Engineer: The target is the bacterial mRNA interferase MazF: MVKRGDIISAVLPGDYGKPRPVLVVQSDLFDQHPSVTVLPITSHMVDAPLFRLSLDPERTGLNRPSQVMIDKATTIARKRLVQPIGRMPEDDMLRLNRLLAVFMGIVT
The starting minibinder is: SEEIVLKMLEGSEQESPDDARIGLYTNKDVYLEYAKGNPEIRERAIKIARKLIEEAKKMGDEDAEKAVEEILKALQ

Predicted complex (target, then binder):
């Protein structure tokens, strides 16, 4: 069962069959919804702290240092989720929630 | 705001083609809106789109090429 905070490989529309890690950010209250909202994860590191959250591979199940891309939220059909990778640590998830709320205009 | 869009473009210019392509799809309406009133945004978005089209051609990815071409045409 896919839960908020799961890191899963998925095929995004712009990747045309090429899976990449994504972070599930959709509330578990909507686990029956046929789609899921995710944030892409990349190992191509850039210094953009408003848009990027750095992740430690030893704490997440990723195979190299990576970043969540806050400004690229994508809603996809659940069938595009391919293979579980790991989970966000709780402290990283708290930081993510704040960054996402700022980006989406929920808080200032 | 134009400042945030310029920072998004600055990030996209440093990203891998795959990351930049996802960003272009995700934020295309924002880029199109701001490009109408800001020549710097328009020029930088066009440059990114052209780079992504060339990468799509190199990989033989016709779907990505067509989708990015549509965005490029709308920016011009």
């Amino acid at each position: 069962m896919v839960k908020r905070g799961d890191i899963i490989s998925a095929v995004l529309p712009g990747d045309y069959g090429k899976p990449r890690p994504v972070l599930v950010v959709q509330s578990d209250l909507f686990d029956q919804h046929p789609s899921v909202t995710v944030l892409p994860i990349t190992s191509h590191m850039v210094d953009a702290p408003l848009f990027r959250l750095s992740l430690d591979p030893e704490r997440t199940g990723l195979n190299r240092p990576s970043q969540v891309m806050i400004d690229k939220a994508t809603t996809i059909a659940r069938k595009r989720l391919v293979q579980p990778i790991g989970r966000m640590p709780e402290d990283d998830m708290l930081r993510l929630n704040r960054l996402l709320a700022v980006f989406m205009g929920i808080v200032t | 705001s134009e400042e945030i869009v310029l920072k998004m473009l600055e990030g996209s210019e440093q990203e891998s083609p795959d990351d930049a392509r996802i960003g272009l799809y995700t934020n295309k309406d924002v880029y199109l809106e701001y490009a109408k009133g800001n020549p710097e945004i328009r020029e930088r978005a066009i440059k990114i789109a052209r780079k992504l089209i060339e990468e799509a051609k190199k990989m033989g990815d016709e779907d990505a090429e067509k989708a990015v071409e549509e965005i490029l045409k709308a920016l011009q």

Analyst: Every structure and binding effect here is a prediction, at best a reasonable guess, and none is measured.

Engineer: What does D18Y do in the binder's second helix?

Analyst: It is predicted to weaken binding. Neither the start nor this variant has a reliable pose, so no contact can explain the loss of the acid. Asp18 stays.

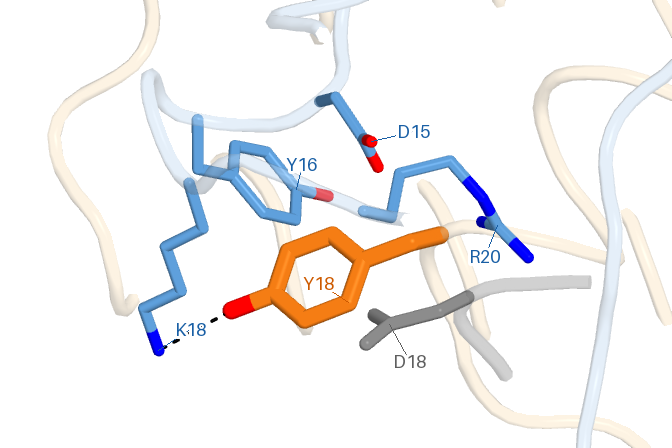
D18Y near target Asp15, Tyr16, Lys18 and Arg20, with the old side chain gray, the new one orange and target residues blue. Throughout, dashed lines are the polar contacts of just the one model drawn; the text counts only contacts that most of the models share.

Engineer: And N27H, further along that helix?

Analyst: Predicted binding weakens. The binder's placement is uncertain with either amide or imidazole, so the cause is unclear. Asn27 remains.

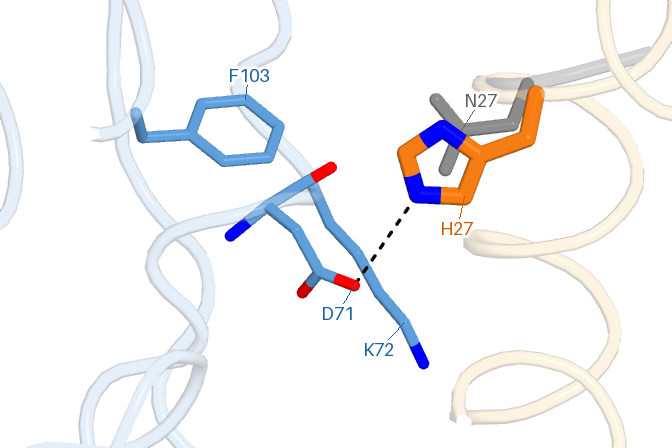
N27H with target Asp71, Lys72 and Phe103.

Engineer: What about Y25V, in the same helix?

Analyst: Predicted binding is about the same. With the pose still unsettled, that says little about the aromatic ring's value. The start remains the running best.

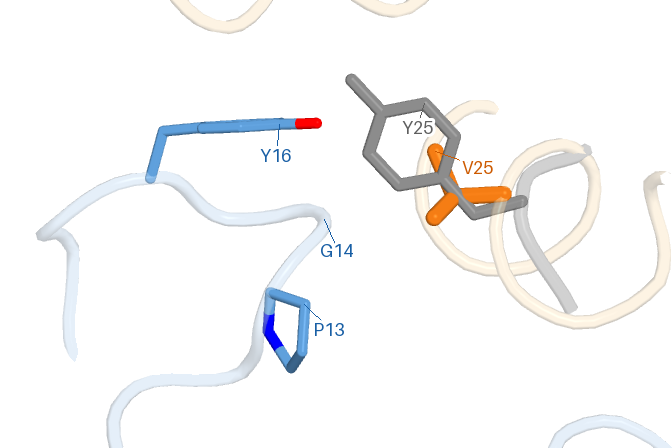
Y25V beside target Pro13, Gly14 and Tyr16.

Engineer: How does G11M fare in the first helix?

Analyst: It is predicted to strengthen binding and becomes the running best. A credible pose emerges, with Met11 against target Val46, Ala48, Phe51 and Arg52. Methionine probably supplies a nonpolar anchor that glycine cannot, and it also suits a helix better.

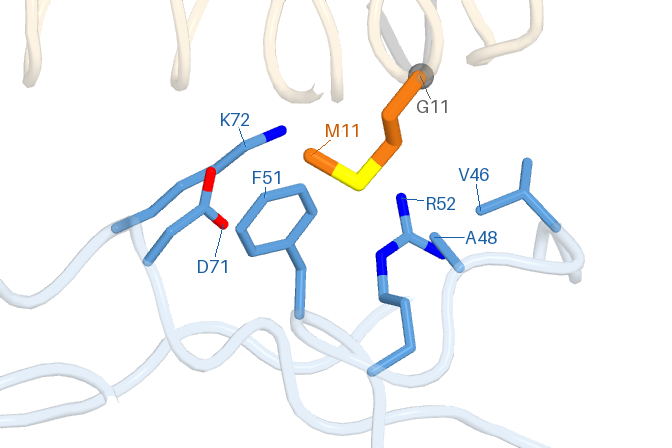
G11M among target Val46, Ala48, Phe51, Arg52, Asp71 and Lys72.

Engineer: What follows from I22L, in the second helix?

Analyst: Predicted binding strengthens, so Leu22 is kept. Isoleucine lies against target Gly14, Asp15 and Lys72, whereas leucine meets Leu12, Gly14 and Pro40, a greasier setting that likely suits it. Binder Arg21 trades a hydrogen bond to the target's Gly14 backbone for packing on its Tyr16, while binder Asp63 loses its packing on that ring.

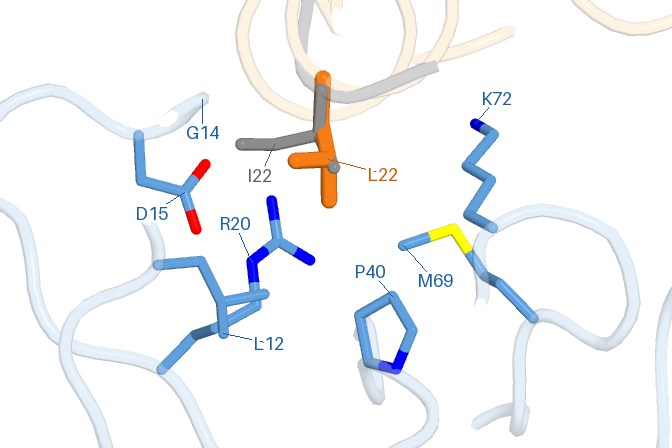
I22L with target Leu12, Gly14, Asp15, Arg20, Pro40, Met69 and Lys72.

Engineer: And I4R, early in the first helix?

Analyst: This change is predicted to strengthen binding and carries forward. Both side chains rest on target Phe51. Arginine can pair favorably with an aromatic ring, but the contacts alone don't explain the gain.

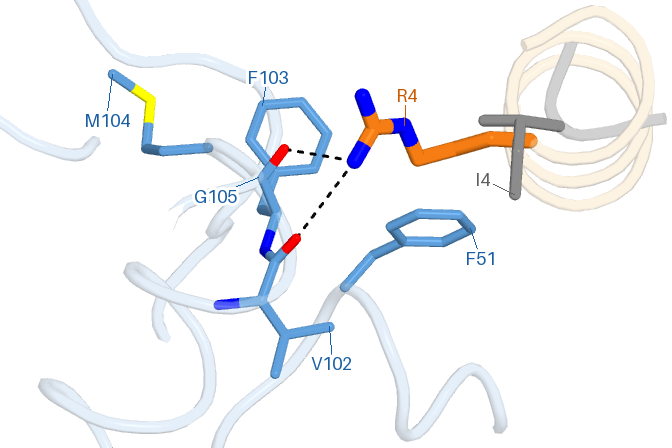
I4R near target Phe51, Val102 and Phe103.

Engineer: What happens with T26D, in the second helix?

Analyst: Binding is predicted to weaken sharply. Thr26 sits against target Lys72, and with aspartate the binder has no dependable pose. An acid might seem to suit lysine, but it may be costly to bury or be repelled by target Asp71. Threonine stays.

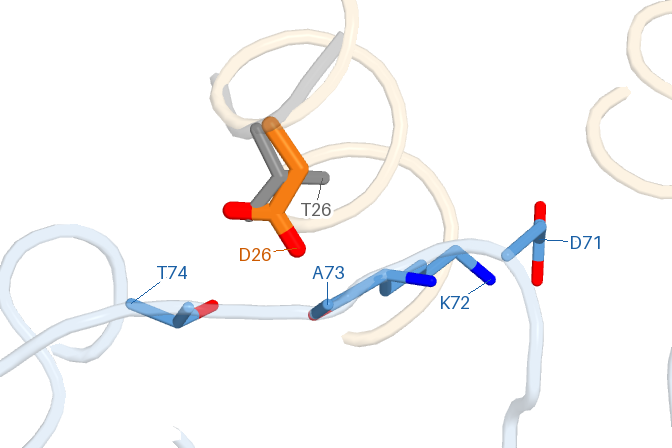
T26D overlaid on the earlier design's pose, with target Asp71, Lys72, Ala73 and Thr74.

Engineer: How about R4F?

Analyst: It is predicted to weaken binding, so Arg4 stays. Arginine lies against target Phe51, while phenylalanine only grazes Leu50 and Phe51. Since isoleucine also trails arginine, hydrophobicity alone seems insufficient here.

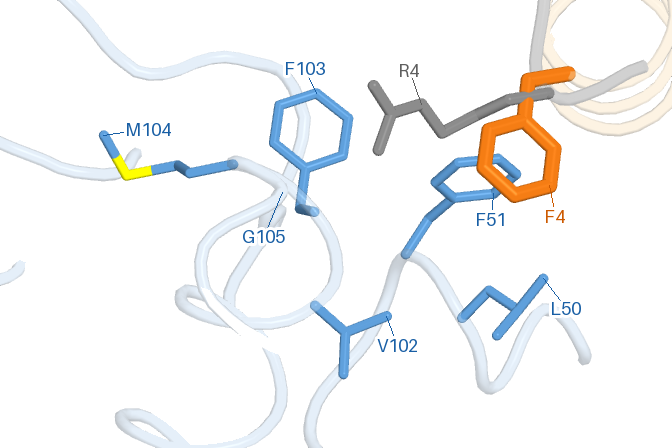
R4F with target Leu50, Phe51, Val102 and Phe103.

Engineer: What about D61N in a loop, together with D63E in the fourth helix?

Analyst: The pair is predicted to strengthen binding, and both join the running best. Position 61 goes from no lasting contact to brushing target Tyr16, and position 63 from brushing that ring to packing against it. Glutamate's extra reach may help, but neither change can be credited alone.

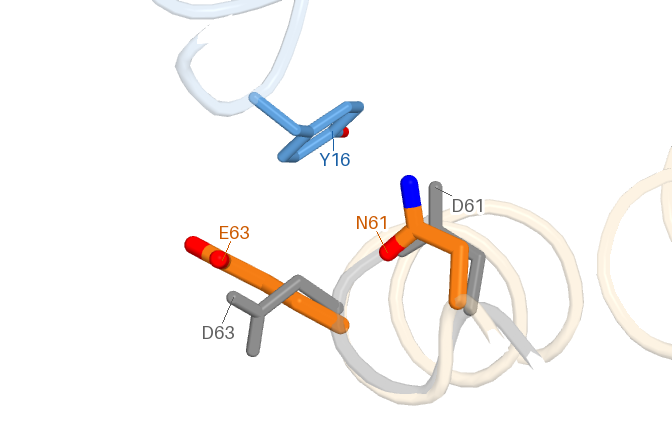
D61N and D63E beside target Tyr16.

Engineer: What does M11F do?

Analyst: It greatly weakens predicted binding and is dropped. Phenylalanine meets the same target residues as methionine, but binder Lys7 and Met8 leave target Phe51, and binder Gln14 loses its backbone hydrogen bond to target His44. Binder Asp19 gains a salt bridge to target Arg52, and binder Leu22 reaches target Lys72, without compensating. The rigid ring probably displaces the first helix.

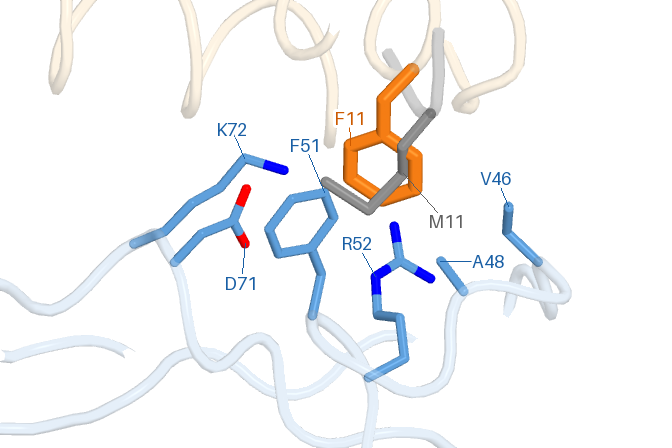
M11F among target Val46, Ala48, Phe51, Arg52, Asp71 and Lys72.

Engineer: And M11T?

Analyst: Predicted binding weakens, so Met11 stays. Threonine keeps target Ala48 and Phe51 but misses Val46 and Arg52. Binder Leu22 and Ala67 also lose target Gly14 and Tyr16 respectively, though binder Gln14 and Arg21 gain contacts. Threonine may be too small and polar for this patch.

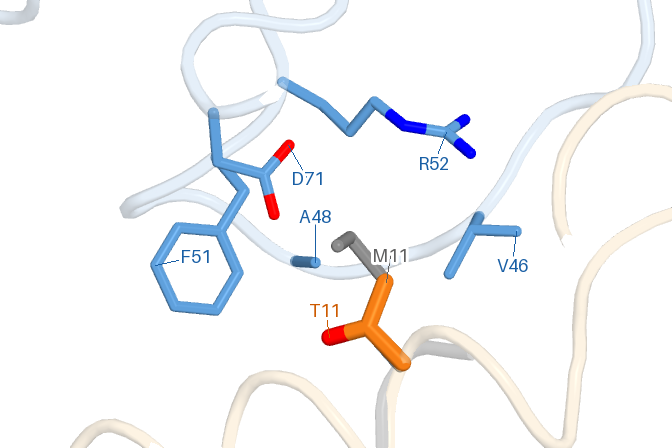
M11T with target Val46, Ala48, Phe51, Arg52 and Asp71.

Engineer: How does L22F compare?

Analyst: It is predicted to weaken binding, and leucine is retained. The ring keeps target Leu12 and Pro40 but exchanges Gly14 for Asp15, Lys72 and Thr74. Binder Gln14 gains target Val46, yet binder Asp18 loses its salt bridge to target Lys18, and binder Arg21 leaves target Tyr16. The added bulk likely disturbs the second helix's fit.

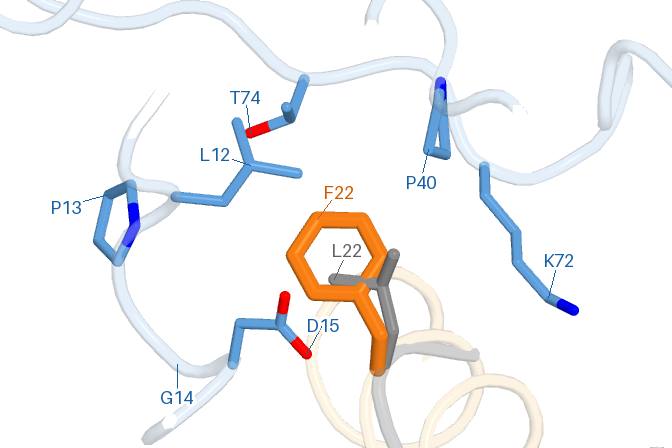
L22F among target Leu12, Pro13, Gly14, Asp15, Pro40, Lys72 and Thr74.

Engineer: What about E33R, in the second helix?

Analyst: The charge reversal is predicted to strengthen binding and enters the running best. Neither residue touches the target consistently, so contacts offer no explanation.

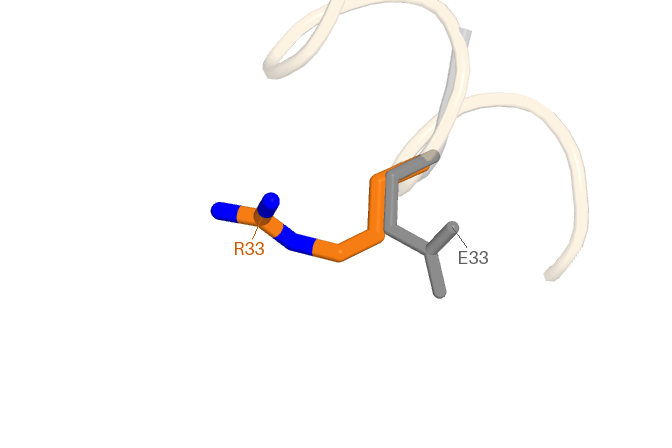
E33R, with no target residue close enough to be drawn.

Engineer: And E15D, in the loop after the first helix?

Analyst: Predicted binding is much weaker, so Glu15 stays. Both acids form salt bridges with target Arg52 and Lys72. With aspartate, binder Ser16 gains a backbone hydrogen bond to target His44, but binder Arg21 comes near the like charge of target Lys18. The shorter side chain may pull the loop out of position to keep its bridges.

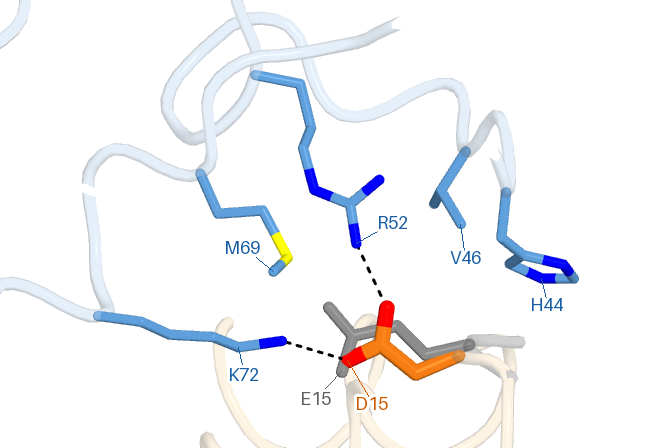
E15D with target His44, Val46, Arg52, Met69 and Lys72.

Engineer: What does M59E do in the third helix?

Analyst: It leaves predicted binding essentially unchanged and is not adopted. Methionine has no stable target contact, while glutamate forms a salt bridge with target Lys18. That pairing may barely repay the cost of shedding water.

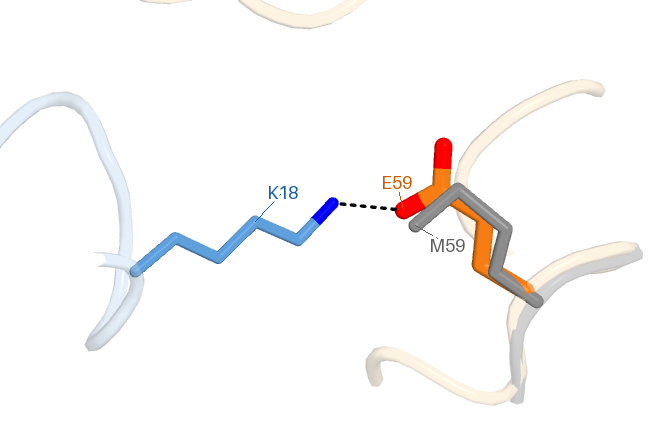
M59E beside target Lys18.

Engineer: How about M11I?

Analyst: Predicted binding holds roughly level, and Met11 remains. In the running best, methionine touches target Ala48, Phe51 and Arg52; isoleucine touches just Ala48 and Phe51. Threonine has those same partners yet fares worse, suggesting that a medium-sized nonpolar side chain matters more than reaching Arg52.

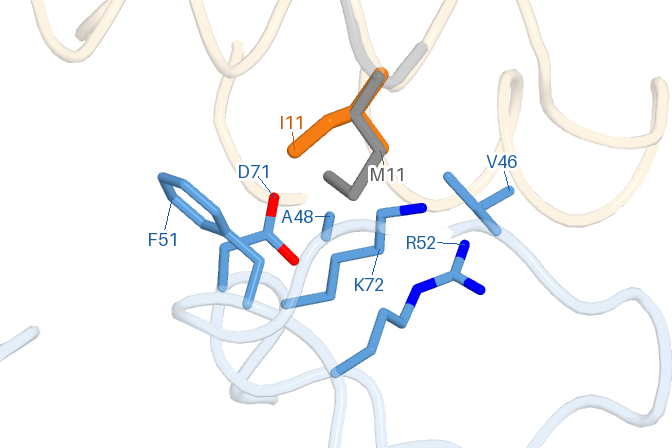
M11I among target Val46, Ala48, Phe51, Arg52, Asp71 and Lys72.

Engineer: And E63F?

Analyst: It is predicted to weaken binding substantially, so Glu63 stays. Both residues lie against target Tyr16, and the contacts don't reveal why a ring does so much worse than the flexible acid.

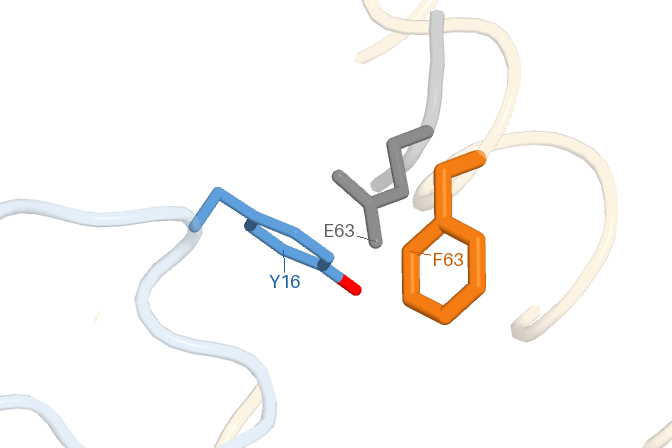
E63F beside target Tyr16.

Engineer: Which design is best overall?

Analyst: The one carrying I4R, G11M, I22L, E33R, D61N and D63E, which has a confidently modelled interface and is predicted to bind far more strongly than the start: SEERVLKMLEMSEQESPDDARLGLYTNKDVYLRYAKGNPEIRERAIKIARKLIEEAKKMGNEEAEKAVEEILKALQ

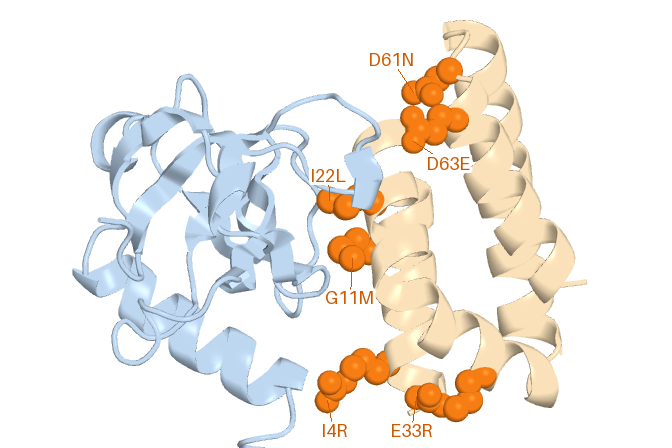
The final complex, with the target pale blue, the binder pale orange and side chains that differ from the start as orange spheres.

Engineer: What does this target want from a binder?

Analyst: The predictions favor medium-sized nonpolar anchors: methionine or isoleucine at binder position 11, joining binder Lys7 and Met8 on target Phe51, and leucine at 22 against target Leu12, Gly14 and Pro40. Binder Tyr25 covers target Pro13 and Gly14, while binder Arg21, Glu63, Ala64 and Ala67 surround target Tyr16.

They also favor acids facing the target's basic residues. Binder Glu15, with its full length, bridges target Arg52 and Lys72, and binder Asp18 and Asp19 pair with target Lys18 and Arg20 respectively. Neutral polar residues suit binder positions 26 and 27, with threonine against target Lys72 and asparagine hydrogen-bonding to the backbone of target Asp71. Arginine is preferred at binder positions 4 and 33, for unclear reasons.

In the binder, the predictions argue against phenylalanine at 4, 11, 22 or 63, threonine at 11, and aspartate at 15 or 26. An added contact seems worth little if it unsettles its neighbors.